# Mutating a minibinder against a bacterial nucleotidyltransferase domain-containing protein

The target is a bacterial nucleotidyltransferase domain-containing protein.

Target sequence: MSETPMTRQLSAEEMRRYRHSAEMRYLADQAQRDLRCQRAWQLARQAAALLKAQYGVSRVVAFGSLTHPGRFTRWSDLDLAARGLTAGNWLRAMSAVRALSDEIDINLVDVACCSPELATSILRDGVTL

Starting binder: MSRRSRILRYFDRLLASGITRTSLWEAYREVQAMTRPETDPKTRRLLRFIRRYLRRYLREFER

Folding the sequences together gives this model.
Amino acid sequence: MSETPMTRQLSAEEMRRYRHSAEMRYLADQAQRDLRCQRAWQLARQAAALLKAQYGVSRVVAFGSLTHPGRFTRWSDLDLAARGLTAGNWLRAMSAVRALSDEIDINLVDVACCSPELATSILRDGVTL
Amino acid sequence: MSRRSRILRYFDRLLASGITRTSLWEAYREVQAMTRPETDPKTRRLLRFIRRYLRRYLREFER
């Protein structure tokens, strides 16, 4: 059956086919999110290494959606907090880590500039890299 | 290159001559002018981070 009229209820067989297609899309979406999450963790470690090696950073912590299971989507940014950035190097460091990927945007936060709410989130949920 | 990457390069170039009271105030004015109600949420978040960063270092020049 190639077409279903817009004004008719779907048959039981059409409903089963529709549900199967929706399930397959859901599984594909989950796999893609999982792969992106894996790439984000790899990118986070790469960014941390670069920051420590080239920007005088002593500590890098991942936080935000990446650290909450199921919350990192294809639209999510990679959130990193760093200790040891300065007025002279923060923008340059941000540009350098963002250049590591054209897929995943990195937000780089200087720990010294954190709001109380953000600092609490980092302490509660952050993962040191 | 994303819009946010272009914004970061803009401010990096604006401060390229050095971190001074004058260059920080110029950058602070620019980030405020770029922050508009219709700006997408991710870009506004970046602009607020830049503004907070610049504000911190401007306070250091006040002694």

All structures and changes in binding here are computed, not measured.

## L15->F

The binder with L15->F is a weaker predicted hit than the parent sequence, here the starting design. L15, on helix 1, only grazes target L91, yet with phenylalanine the binder cannot be placed reliably. There may be too little room for a rigid ring, and leucine stays.

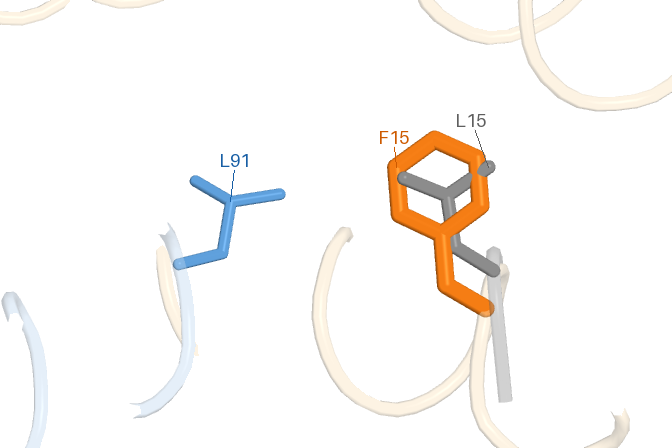
L15->F beside target L91, with the old side chain gray, the new one orange and the target blue. Here and below, any dashes link polar atoms that lie close in one sampled model; the text follows the consensus of the predictions, so the two can differ.

## R52->L

The predicted effect of R52->L on target engagement is negligible. On helix 3, arginine rests against target C113, which leucine hardly reaches. That contact seems to count for little, and the parent sequence stands.

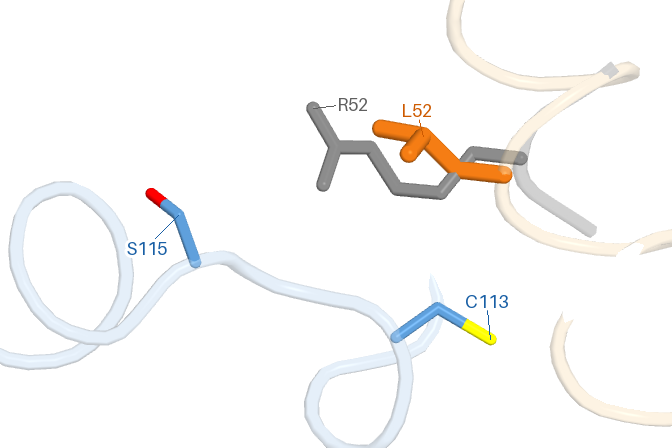
R52->L with target C113 and S115.

## F49->L

For F49->L, the call is better predicted binding. Phenylalanine on helix 3 lies against target V109, whereas leucine meets W90 and M94, perhaps fitting this hydrophobic surface more easily than a flat ring. Among other changes, binder K42 and R45 gain salt bridges to target D105 and D77, respectively, while binder R4 loses its bridge to D77. This candidate becomes the parent sequence.

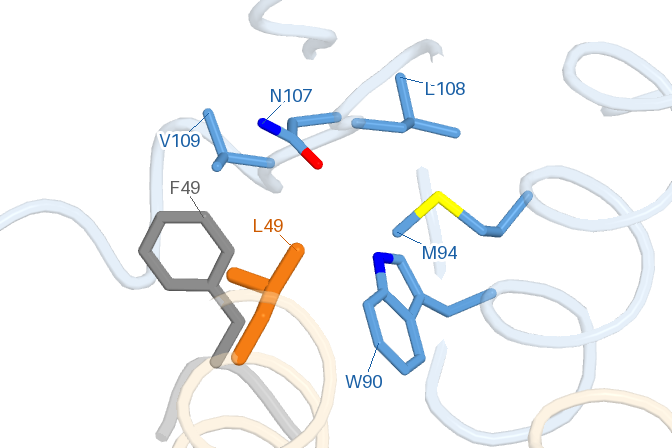
F49->L with target W90, M94 and V109.

## Y53->N

Carrying Y53->N, the binder is predicted to bind far better. The helix 3 tyrosine contacts target W90, V109, D110 and C113 and hydrogen-bonds to the D110 backbone; asparagine keeps only W90 and C113. Binder I19 now reaches target A87 and G88, and binder L46 replaces L49 against target M94. The smaller residue probably lets its neighbours settle more favorably, and N53 is carried forward.

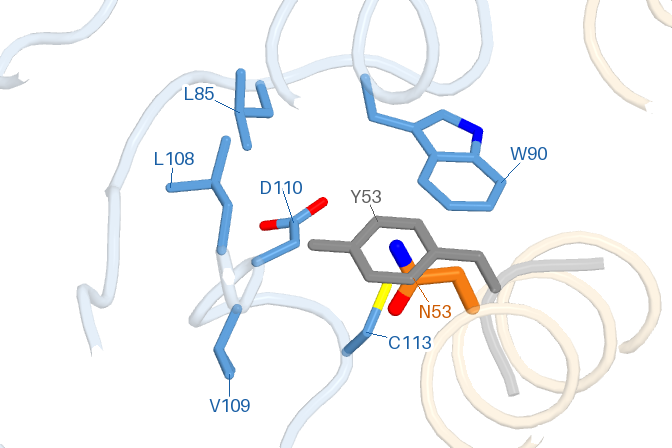
Y53->N with target W90, V109, D110 and C113.

## I50->K and R56->W

With I50->K and R56->W, the binder's modelled hold loosens sharply. On the parent's helix 3, I50 sits against target W90, while R56 touches target C113 and hydrogen-bonds to the A112 backbone. No reliable complex emerges, and the pair is dropped. A charge in a hydrophobic contact or a bulky indole could each be responsible.

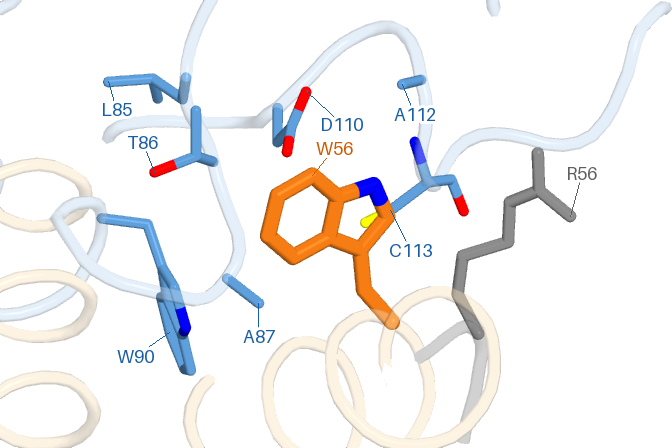
R56->W laid onto the parent's pose, with target W90, D110, A112 and C113.

## A16->E

The binder with A16->E is predicted to be a comparable hit to the parent sequence. Neither side chain at this helix 1 position keeps contact with the target, so the added charge presumably has nothing to act on. Alanine stays.

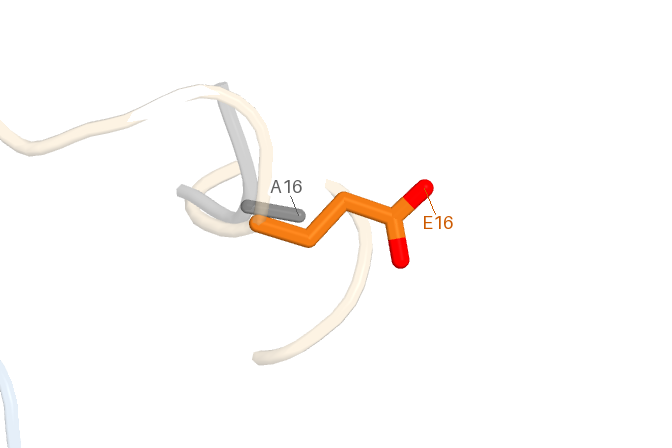
A16->E, with no target residue near enough to draw.

## R4->E and L8->V

Together, R4->E and L8->V improve predicted target engagement. On helix 1, L8 touches only target M94, whereas valine nestles among L91, M94, S95 and R98. Binder R4 forms a salt bridge with target D105 but lies against the like-charged R98; glutamate removes both interactions and brings its own charge near D105. Binder S5 gains a hydrogen bond to target R98. Better packing and altered electrostatics are both plausible causes, but cannot be separated. Both mutations enter the parent sequence.

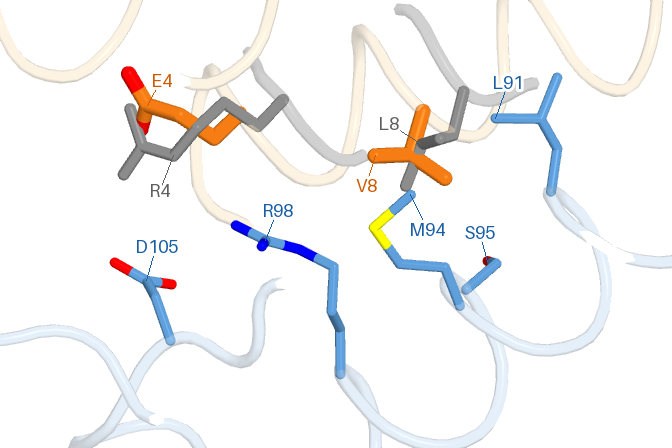
R4->E and L8->V with target L91, M94, S95, R98 and D105.

## L15->Q and R45->L

For L15->Q with R45->L, the prediction is far worse binding. In the parent, L15 brushes target L91, and R45 on helix 3 pairs with target D77 and D79. The candidate has no dependable placement and is discarded. It makes a hydrophobic position polar and removes a complementary charge, and this pair alone cannot tell us which matters.

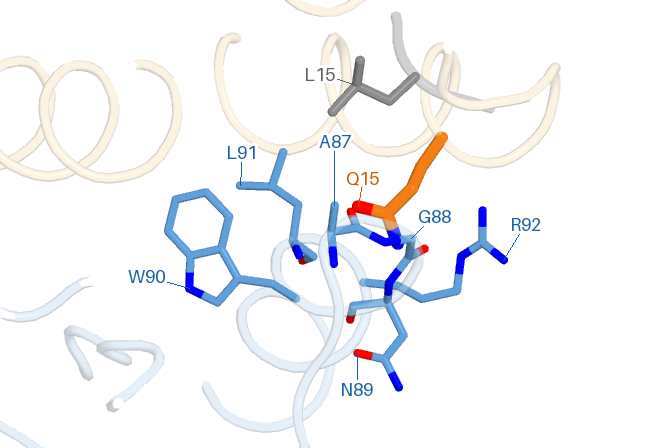
L15->Q laid onto the parent's pose, with target A87 through R92.

## I50->V

Carrying I50->V, the binder is expected to bind far worse. Valine keeps isoleucine's contact with target W90 and adds L91, but the binder shifts. Binder S5 loses its hydrogen bond to target R98 and binder V8 leaves target M94; new salt bridges elsewhere apparently do not compensate. Isoleucine's extra carbon may help set how the helices sit, and I50 is retained.

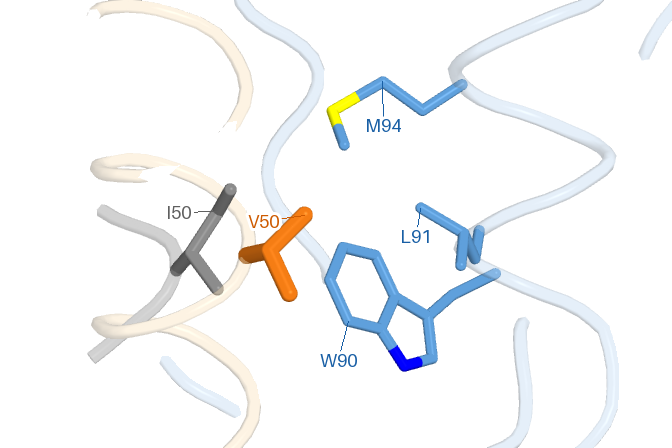
I50->V with target W90, L91 and M94.

## R56->K

With R56->K, the predicted hold is essentially unchanged. Both long, positive side chains lie against target C113, suggesting that the guanidinium group is dispensable. Binder L46 and L49 pick up contacts with target M94 and W90 without evident benefit, so the parent sequence keeps arginine.

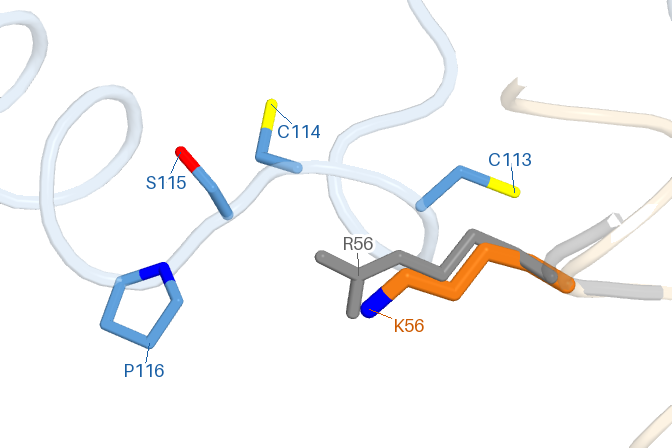
R56->K with target C113, C114, S115 and P116.

## S2->N and V8->N

The binder with S2->N and V8->N is a far weaker predicted hit. In the parent, loop residue S2 only skims target R98 and D105, while V8 sits among target L91, M94, S95 and R98. The candidate finds no convincing docked arrangement and is dropped. Burying an amide at position 8 is a plausible cost, though S2->N may contribute.

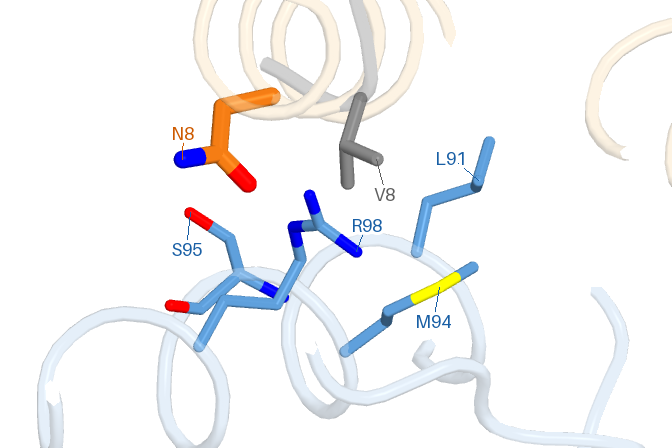
V8->N laid onto the parent's pose, with target L91, M94, S95 and R98.

## F11->S

The effect of F11->S is a large fall in predicted engagement. F11 on helix 1 makes only glancing contact with target L91, too little to explain why the serine variant cannot be placed with confidence. The ring may support the binder's own fold, and it stays.

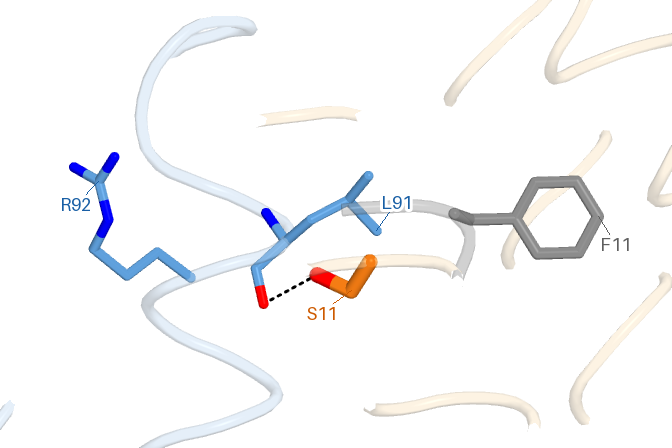
F11->S with target L91 and R92.

## Y57->F

For Y57->F, the computed call is far worse. On helix 3, tyrosine lies across target T86, A87, W90 and C113 and hydrogen-bonds to D110. Phenylalanine keeps only T86 and A87. Since only the hydroxyl is removed, its bond probably also holds the ring against the wider patch. Tyrosine is kept.

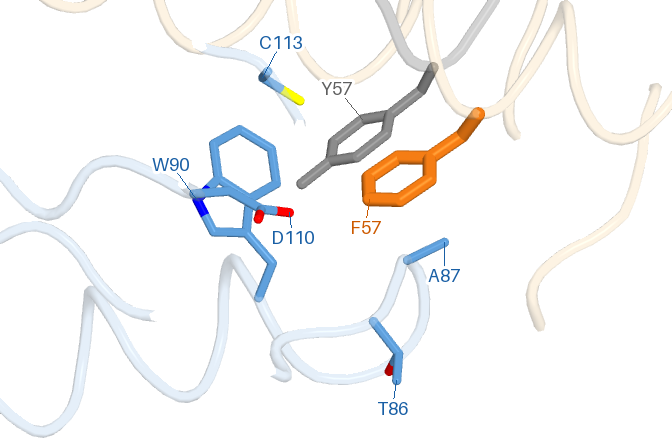
Y57->F with target T86, A87, W90, D110 and C113.

## L46->A and I50->Y

Carrying L46->A and I50->Y, the binder is modelled as binding far worse. On helix 3, L46 lightly touches target M94 and N107, while alanine just reaches R98. Tyrosine extends binder position 50 from target W90 onto L91 and M94, but the binder moves, again separating its S5 and V8 from target R98 and M94. Either added bulk or a cavity could be the cause, and neither mutation is kept.

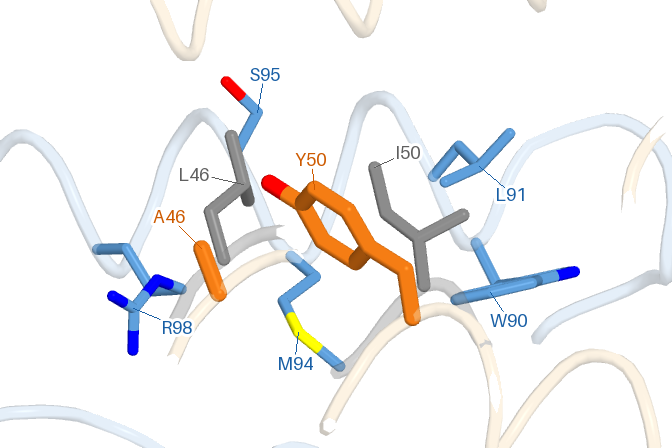
L46->A and I50->Y, the old binder laid onto the new pose, with target W90, L91, M94 and R98.

## L46->K

With L46->K, the predicted hold loosens greatly. Leucine's marginal contacts with target M94 and N107 give way to an uncertain complex, and say little about why. Lysine may be poorly solvated here or repelled by nearby target R98. The parent sequence stands.

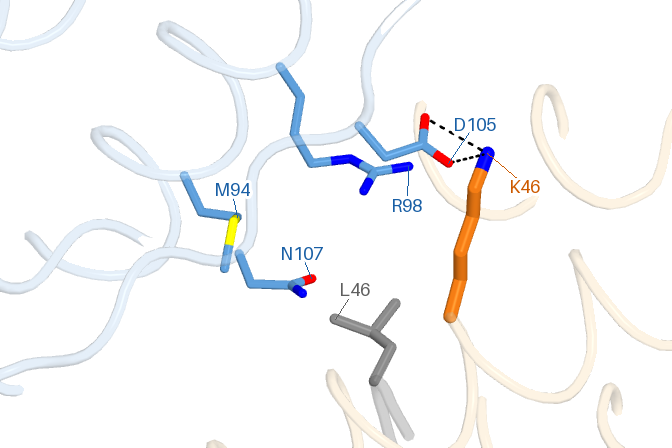
L46->K with target M94, R98, D105 and N107.

## R45->S

The binder with R45->S is a comparable predicted hit. Arginine forms salt bridges with target D77 and D79, while serine has no lasting contact; binder L49 gains one with target W90. The bridges seem to add little, which points suspicion toward L15->Q in the earlier pair, although serine is not leucine. R45 remains.

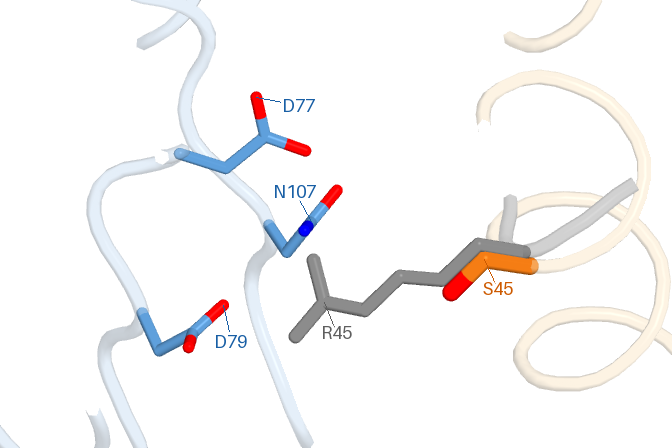
R45->S with target D77, D79 and N107.

## L49->W and N53->L

Together, L49->W and N53->L greatly reduce predicted engagement. In this parent L49 rests on target V109, and tryptophan adds L118. Leucine at binder position 53 keeps target W90 and C113 and adds D110. These extra contacts do not explain the loss, though crowding or a nonpolar group against the aspartate might. Both mutations are left behind.

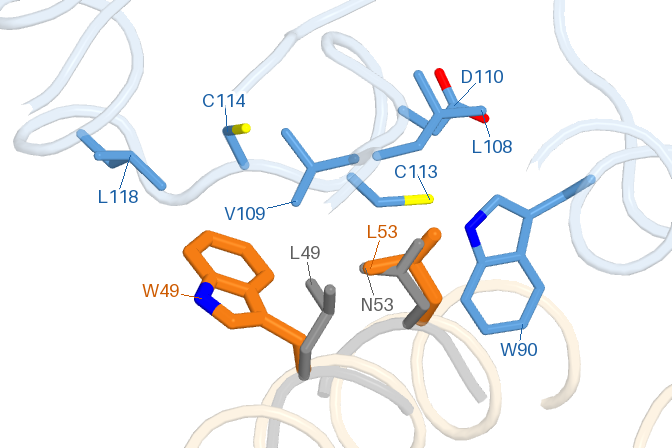
L49->W and N53->L with target W90, V109, D110, C113 and L118.

## The design with R4->E, L8->V, F49->L and Y53->N

The best design carries these four mutations. It is predicted to bind far better than the start, with a confidently modelled interface.

Final binder: MSRESRIVRYFDRLLASGITRTSLWEAYREVQAMTRPETDPKTRRLLRLIRRNLRRYLREFER

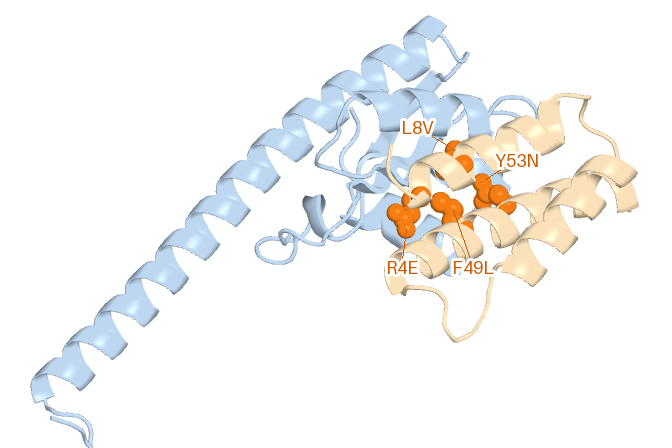
The final complex, with the target pale blue, the binder pale orange and the mutated side chains as orange spheres.

## What this target wants from a binder

The predictions favor closely fitted aliphatic side chains against the target helix bearing W90, L91 and M94: isoleucine at binder position 50 and valine at 8, the latter introduced together with E4. Nearby, they favor leucine over phenylalanine at 49 and asparagine over tyrosine at 53. Binder position 57 does best with tyrosine, whose hydroxyl reaches target D110.

They also favor keeping binder F11, L15 and L46, despite their light contacts. Binder D12 and K42 complement target R92 and D77/D105, respectively, though neither is tested, while binder positions 16, 45, 52 and 56 each tolerate a substitution.

The models argue against polar or charged replacements at binder positions 11 and 46, and probably at 8, 15 and 50, and against trimming I50 or Y57. Every candidate that introduces a larger aromatic side chain fares worse, so fit appears to matter more here than added contact.